# Building a minibinder against a DUF3368 domain-containing protein, one substitution at a time

The target is a DUF3368 domain-containing protein from Acidobacteriota, and the sequence shown may be one domain of a longer protein. No binding has been measured for anything below: structures and outcomes alike are computed.

Target sequence: MKEAVVADSTCLIALERLGHLDILPALFEPIYAPREVAREFGLPLPWLHVVDLADPERVLFLSASVDAGEAEAIVLARELGLKIILDDLRARRLARRFELDVIGTLGILVRAKKQGILAHLGPLLAELEASGFHMTRELKEEALRQASE

The site discussed here is built mostly from helices. One stretch runs from Glu57 through Arg58, Leu60, Phe61, Ser63 and Ala64 to Ser65, with Asp55 in the loop just before it. A second runs from Arg90 through Arg93, Leu94 and Arg97 to Phe98, and Arg78 sits on another helical segment. The chemistry is mixed: an acidic corner at Asp55 and Glu57, a greasy middle around Leu60 and Phe61, small residues at Ala64 and Ser65, and a lot of positive charge from the arginines.

The binder is a 93-residue helical minibinder. Helix 1 and helix 2 are where all the substitutions below fall.

Starting binder sequence: DLERLERRLEDLEVFLEDFLENAEEYEELIRESRLDPEVTGARIRRKRRRFRKIAAAFRELEKSPEYRRYFRSNRRIYREVRRRARRLERRLR

Co-folded model of the target and the binder:
């Protein structure tokens, strides 16, 4: 059984640009997003479950620290008790303080490579970096090492 | 209901701890800028902007009676956050 996850718009946008949105439903089920994440991404996805927050007032506390989509995603992940996809360092730090299980776009790509969904990680990292996705050299090298490349 | 209030208060505690860390990071950045102003100017402006947002959010939370009750139950954290918020507000003027 695939694990459930809450998605953030950064990962959706990055994978769409790579032409690899299909990685997400190959790894996760169901995939939830709050309305702000769906709005930021802007395209309908049949496998993306857009849900309302049960307690939207919880967003107020976080919105001063992180972007609106990130704040809603963190609250939703807390409400559902699920793993969250986040890439921004500030958002990841806050999510970890809430004791959420966090995975980023690079971790998703590594997992997809390990499961045989992707043949090669290296070219995708180069393409991702060229598109403006920020990654340090150390993070890129660690991702390639975990993927045995 | 009591369960909803408890969850909000847990979130508030995490937010207040994060706020304290940001305040400490800002104060450390100010000390660093005395040693190397070229490196830290843009970082100071970004942190100042973030702190103003956080301080404003904290002032809105202080207006809520339910969050004031939480503050009374957690007096050490509350006093430290208020002390740092006041200090930062003076520096941002």
């Amino acid at each position: 059984m695939k694990e459930a996850v809450v998605a953030d718009s950064t990962c959706l946008i990055a994978l769409e640009r790579l032409g690899h949105l299909d990685i997400l439903p190959a790894l996760f089920e169901p995939i939830y997003a709050p309305r702000e994440v769906a709005r930021e991404f802007g395209l309908p996805l049949p496998w993306l479950h857009v849900v309302d927050l049960a307690d939207p007032e919880r967003v107020l506390f976080l919105s001063a620290s992180v972007d609106a989509g990130e704040a809603e995603a963190i609250v939703l992940a807390r409400e559902l008790g699920l793993k969250i996809i986040l890439d921004d360092l500030r958002a990841r730090r806050l999510a970890r303080r809430f004791e959420l299980d966090v995975i980023g776009t690079l971790g998703i790509l590594v997992r997809a490579k390990k499961q045989g969904i992707l043949a090669h990680l290296g070219p995708l990292l180069a393409e991702l970096e060229a598109s403006g996705f920020h990654m340090t050299r150390e993070l890129k090298e660690e991702a390639l090492r975990q993927a045995s490349e | 209901d009591l369960e909803r209030l408890e969850r909000r208060l847990e979130d508030l505690e995490v937010f207040l701890e994060d706020f304290l860390e940001n305040a400490e990071e800002y104060e450390e950045l100010i000390r660093e800028s005395r040693l190397d102003p070229e490196v830290t100017g843009a970082r100071i402006r970004r942190k100042r902007r973030r702190f103003r947002k956080i301080a404003a959010a904290f002032r809105e939370l202080e207006k809520s009676p339910e969050y004031r009750r939480y503050f009374r139950s957690n007096r050490r954290i509350y006093r430290e956050v208020r002390r740092r918020a006041r200090r930062l507000e003076r520096r941002l003027r």

The starting design has no confidently predicted pose on the target, so its contacts can't be read. Each variant is compared with the parent sequence, meaning the best design so far.

## 1. D11W + K47W

The D11W + K47W change is predicted to hurt binding, so the parent sequence stays as it was. Asp11 is on helix 1 and Lys47 on helix 2, and both become large, aromatic tryptophans. Neither the parent nor the variant gives a dependable pose, so there are no old and new contacts to compare. What is certain is that two charged side chains are swapped for bulky, mostly nonpolar ones. The prediction doesn't show which of the two does the damage, or how.

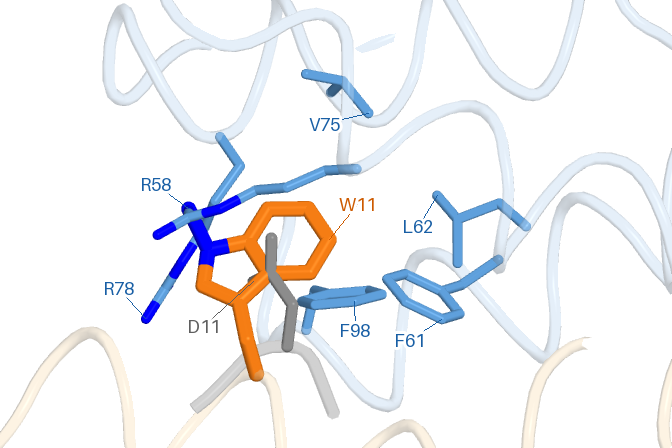
Close-up of D11W with the target's Arg58, Phe61, Leu62, Val75, Arg78 and Phe98; the old side chain is gray, the new one orange and the target's residues blue. Each close-up shows one of several predicted models, with close polar atoms joined by dashes; a bond that most other predictions lack is treated as absent in the text.

## 2. R7Y + N22P

Taken as a pair, R7Y + N22P appears to disfavor binding in the prediction, and the parent sequence is kept. Both positions are on helix 1. Arg7 trades a positive charge for an aromatic ring, while Asn22 becomes proline. The pose is again too uncertain to read contacts from. Proline is a poor fit inside a helix, so N22P may disturb helix 1 itself, but that is an inference, and R7Y could be contributing too.

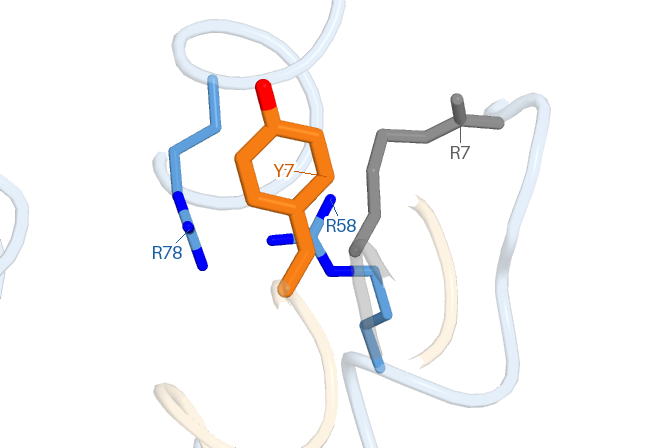
Close-up of R7Y with the target's Arg58 and Arg78.

## 3. D11S + A57L

Checked D11S + A57L in silico; it looks like a binder upgrade, and this variant becomes the parent sequence. It also has a readable interface, which the previous parent lacks. On helix 1, Ser11 hydrogen-bonds to the target's Arg58 and lies against Phe61 and Phe98. On helix 2, Leu57 rests on Phe61. A small polar residue beside an arginine and a greasy one beside a phenylalanine are both sensible matches, which may be why the pair does well. The two arrive together, so neither can claim the gain.

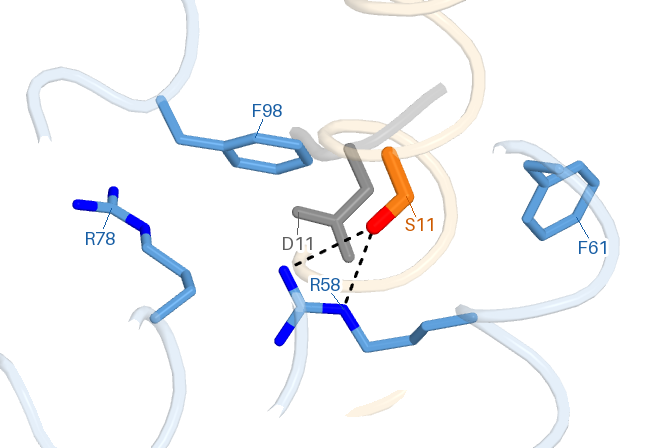
Close-up of D11S with the target's Arg58, Phe61, Arg78 and Phe98.

## 4. R8N

The R8N variant's predicted affinity for the target is maintained, and the parent sequence doesn't change. In the parent, Arg8 on helix 1 forms salt bridges with the target's Asp55 and Glu57 and also touches Phe61. Asn8 has no charge, so the salt bridges go; it hydrogen-bonds to Glu57 and keeps its contact with Phe61. Nearby, the binder's Arg7 picks up a salt bridge with Asp55, while Arg4 loses its contact there. A likely reading is that Arg7 makes up for the missing positive charge.

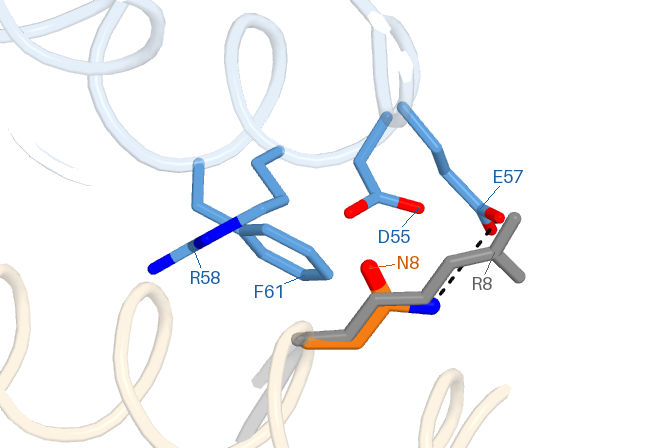
Close-up of R8N with the target's Asp55, Glu57, Arg58 and Phe61.

## 5. I54F

The I54F change is predicted to help binding, and by a large margin, so Phe54 joins the parent sequence. This helix 2 position faces the target's Ala64. Oddly, Ile54 packs well there, while Phe54 makes only slight contact. The surroundings shift as well: the binder's Asp18 gains a hydrogen bond to Ser65, Arg50 settles against Arg90, and Lys53 reaches Ala64. On the other side of the ledger, Glu25 loses a salt bridge with Arg90, and Arg50 loses a hydrogen bond to the backbone of Ser63. That mixed list doesn't account for so large a gain.

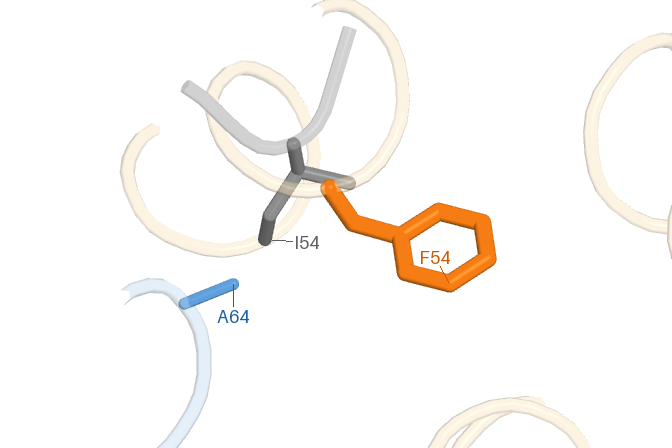
Close-up of I54F with the target's Ala64.

## 6. R8H + L61F

Taken as a pair, R8H + L61F appears to favor binding in the prediction, and both are carried forward. On helix 1, Arg8's salt bridges with Asp55 and Glu57 give way to a hydrogen bond from His8 to Asp55, plus contact with Arg58 and Phe61. Arg4 now forms a salt bridge with Glu57, so that acidic residue still has a positive partner. On helix 2, position 61 sits on the target's Phe61 before and after, first as leucine and then as phenylalanine. Aromatic side chains may suit the neighborhood of Phe61, but the variant doesn't separate the two effects.

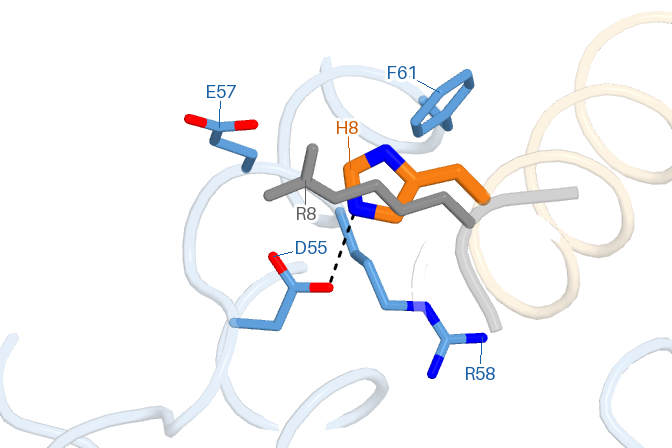
Close-up of R8H with the target's Asp55, Glu57, Arg58 and Phe61.

## 7. E21D + L57D

Checked E21D + L57D in silico; it looks like a serious binder downgrade, and the parent sequence stays. In the parent, Glu21 on helix 1 bridges to the target's Arg93 and Arg97, while Leu57 on helix 2 packs against Leu60. The variant has no trustworthy pose, so its new contacts are unknown. E21D keeps the negative charge and shortens the side chain; L57D puts a charge where a greasy residue met a greasy residue. The second looks like the more disruptive swap, though this pair alone can't prove it.

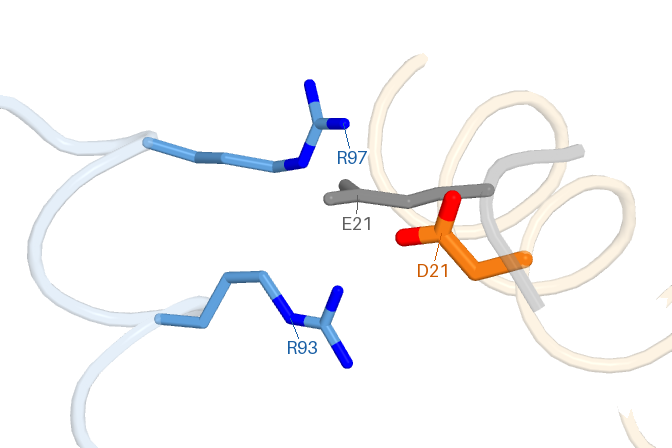
Close-up of E21D, with the variant laid onto the earlier design's pose, and the target's Arg93 and Arg97.

## 8. E21D

The E21D variant's predicted affinity for the target is maintained, and Glu21 remains in the parent sequence. The shorter Asp21 keeps its salt bridge with the target's Arg97 but loses the one with Arg93. One retained charge pair is apparently enough here. This result also sheds light on the previous variant: since E21D alone costs nothing noticeable, L57D, or its combination with E21D, is the likelier source of that large loss.

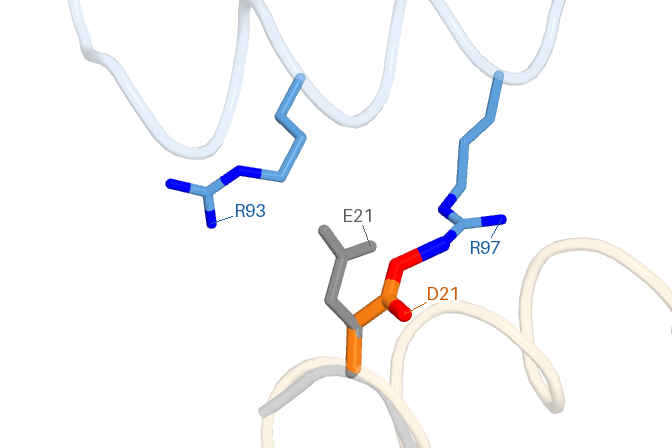
Close-up of E21D with the target's Arg93 and Arg97.

## 9. D18Y

The D18Y change is predicted to hurt binding badly, so Asp18 stays. This helix 1 residue hydrogen-bonds to the target's Ser65 and packs against Leu94. Tyr18 still touches both and adds a hydrogen bond to the backbone of Arg90. On a contact tally, that looks fine, which makes it a good warning against judging a variant by its tally. Tyrosine is much larger than aspartate, and the likely problem is fitting that bulk in, although the listed contacts don't show it directly.

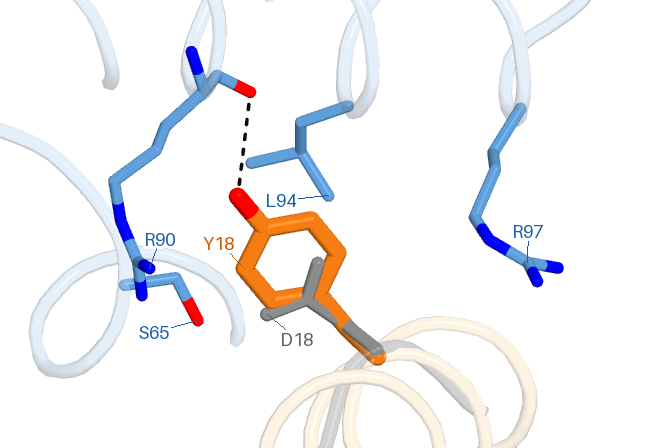
Close-up of D18Y with the target's Ser65, Arg90, Leu94 and Arg97.

## 10. R50D

Taken on its own, R50D appears to be binding-neutral in the prediction, and the parent sequence keeps Arg50. This helix 2 arginine lies near the target's Arg90, positive beside positive. Reversing the charge might be expected to help, yet Asp50 only grazes Ala64 and Arg90 and forms no salt bridge. Lys53 also loses its contact with Ser63. Easing a repulsion without gaining a firm new partner may simply come out even.

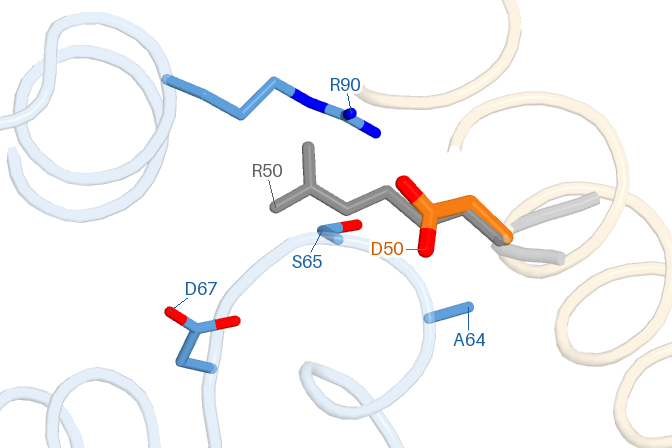
Close-up of R50D with the target's Ala64, Ser65, Asp67 and Arg90.

## 11. L12I

Checked L12I in silico; it looks like a large binder downgrade, and Leu12 stays. Both residues are greasy and the same size, and both pack on the target's Phe61 from helix 1. Around them, Ser11 loses Phe98, Asp18 loses Leu94 and Lys53 loses Ser63, while Arg7 gains a salt bridge with Asp55, Asp18 gains one with Arg97, and Arg50 hydrogen-bonds to the backbone of Ala64. Isoleucine carries its branch closer to the backbone, so the shape differs, but these contacts don't really explain a drop of this size.

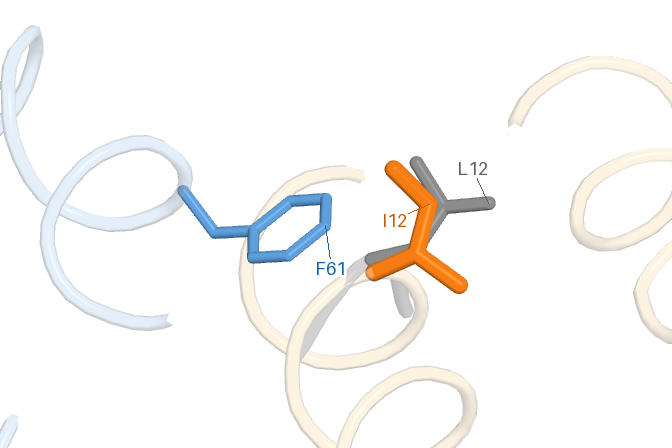
Close-up of L12I with the target's Phe61.

## 12. V14I

The V14I variant's predicted affinity for the target is maintained, and Val14 remains in the parent sequence. This helix 1 residue packs against the target's Arg97 and Phe98, and Ile14 does exactly the same. The binder's Glu10 loses its contact with Phe98. The extra carbon adds a little greasy surface without reaching any new target residue, which fits a flat result.

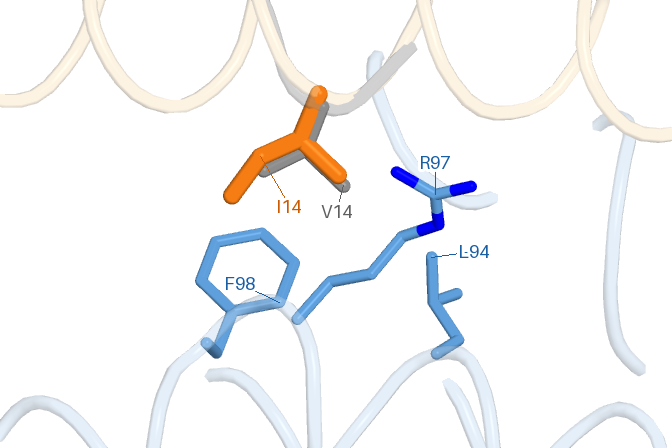
Close-up of V14I with the target's Leu94, Arg97 and Phe98.

## 13. S11K + F61R

The S11K + F61R change is predicted to hurt binding by a large margin, so neither is kept. In the parent, Ser11 on helix 1 hydrogen-bonds to the target's Arg58 and touches Phe61 and Phe98, while the binder's own Phe61 on helix 2 packs against the target's Phe61. The variant loses its confident pose. S11K would bring a positive charge toward Arg58, and F61R would replace an aromatic partner with a charged one. Either could plausibly do harm, and the pair doesn't say which matters more.

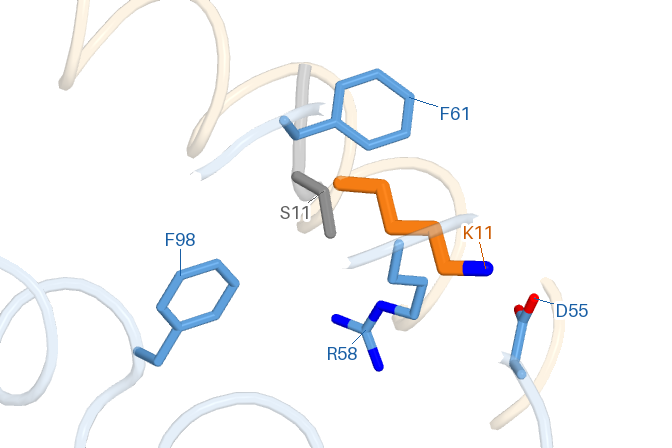
Close-up of S11K, with the variant laid onto the earlier design's pose, and the target's Asp55, Arg58, Phe61 and Phe98.

## 14. E25D

Taken on its own, E25D appears to be binding-neutral in the prediction, and Glu25 stays. In the parent, this helix 1 residue makes only marginal contact with the target's Arg90. The shorter Asp25 makes no consistent contact with the target at all. With so little interaction to lose, the flat outcome is unsurprising.

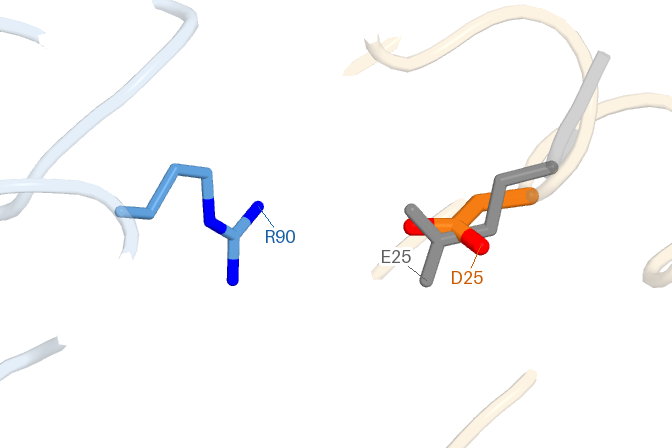
Close-up of E25D with the target's Arg90.

## 15. D18G

Checked D18G in silico; it looks like a binder downgrade, and the parent sequence keeps Asp18. Gly18 has no side chain to hydrogen-bond to Ser65 or pack on Leu94. There are gains nearby: Arg50 hydrogen-bonds to the backbone of Ala64 and Ser65, and Phe54 packs on Ala64, while Lys53 loses Ser63. Those gains evidently don't rescue the variant. Glycine also makes helices more flexible, so a less stable helix 1 may be part of the cost.

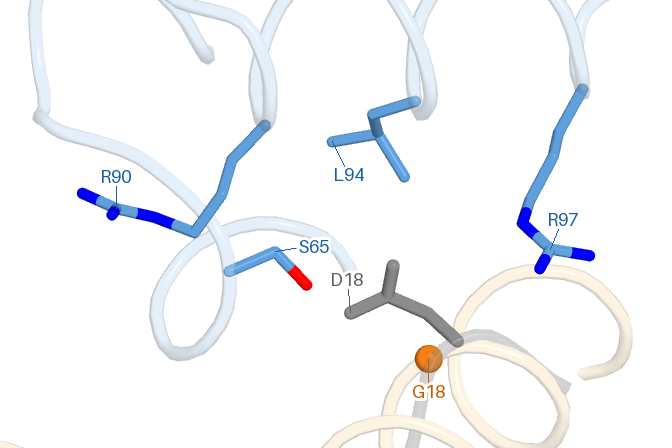
Close-up of D18G with the target's Ser65, Arg90, Leu94 and Arg97.

## 16. E21I + R50L

The E21I + R50L variant's predicted affinity for the target is decreased, and both parent residues stay. Ile21 can't form the salt bridges that Glu21 makes with Arg93 and Arg97, and it only brushes against them. On helix 2, Leu50 leaves the neighborhood of Arg90 and barely meets Ala64. Phe54 gains contact with Ala64 and Ser65, and Arg7 gains a salt bridge with Asp55, but Lys53 loses Ser63. Losing the negative charge at position 21 is a reasonable suspect, since E21D keeps it and holds level, but R50L isn't cleared.

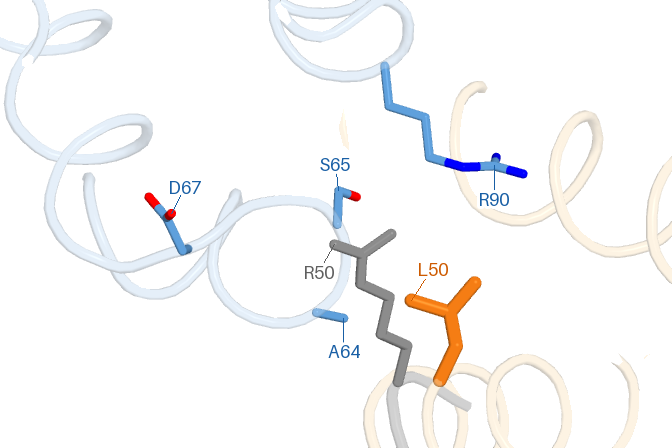
Close-up of R50L with the target's Ala64, Ser65, Asp67 and Arg90.

## 17. D18A

The D18A change is predicted to help binding, and Ala18 enters the parent sequence. The hydrogen bond to Ser65 and the packing on Leu94 shrink to light touches on Ser65, Leu94 and Arg97. Arg50 now hydrogen-bonds to the backbone of Ala64 and Ser65, and Phe54 packs on Ala64, while Lys53 loses Ser63. D18G shows the same neighboring changes and does worse, so they can't be the whole story. Alanine is small like glycine but favors a helix, which may be the difference.

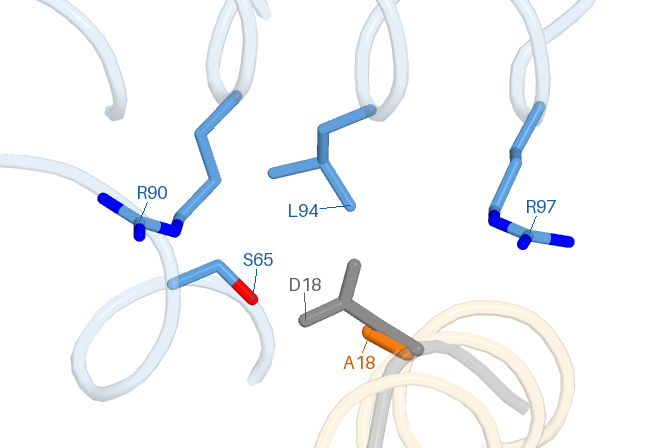
Close-up of D18A with the target's Ser65, Arg90, Leu94 and Arg97.

## The final design

The best design overall is this last variant, which carries R8H, D11S, A18 in place of Asp18, I54F, A57L and L61F. It is predicted to be far better than the starting design, with a confident interface.

Final binder sequence: DLERLERHLESLEVFLEAFLENAEEYEELIRESRLDPEVTGARIRRKRRRFRKFAALFREFEKSPEYRRYFRSNRRIYREVRRRARRLERRLR

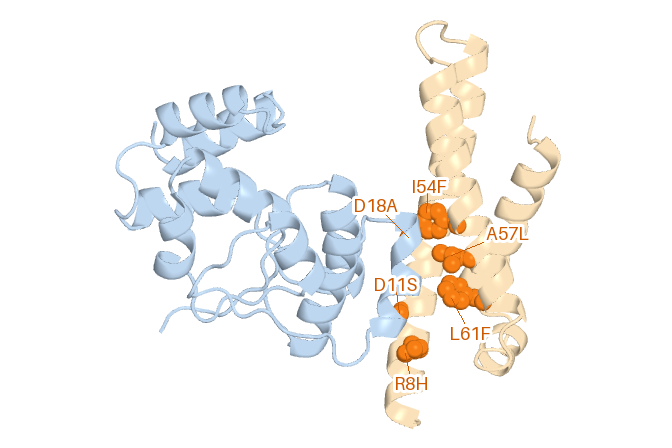
The whole final complex, with the target in pale blue, the binder in pale orange and the side chains that differ from the start as orange spheres.

## What this target wants from a binder

The predictions favor a greasy center around the target's Leu60 and Phe61. Leu12 and Phe15 on helix 1, and Leu57 and Phe61 on helix 2, supply it. Leu12 is particular, since even isoleucine is predicted to cost a lot. Charge at positions 57 and 61 is best avoided, although both warnings come from paired substitutions; the one at 57 is firmer because E21D alone is neutral.

Around that center, charges should be matched. Arg4 pairs with Glu57, and His8 hydrogen-bonds to Asp55. Glu10 answers Arg58 and Arg78, while Glu17 and Glu21 answer the arginines at 93 and 97. Position 21 tolerates aspartate, and a negative charge there seems worth keeping. At position 11, small, polar serine suits the space by Arg58, Phe61 and Phe98; tryptophan and lysine both appear in losing pairs.

Position 18 wants something small that still supports a helix: alanine is favored over aspartate, while glycine and especially tyrosine do worse. Next to it, Phe54 is strongly favored over isoleucine by Ala64 and Ser65, even if the contacts don't fully say why. Val14 and Glu25 look forgiving of the close relatives tried. Arg50 tolerates aspartate, but sits near Arg90 along with Lys47, so like charges remain close together there.

The broader lesson is to weigh fit and helix stability alongside contacts, because D18Y keeps its contacts and still loses badly in the prediction.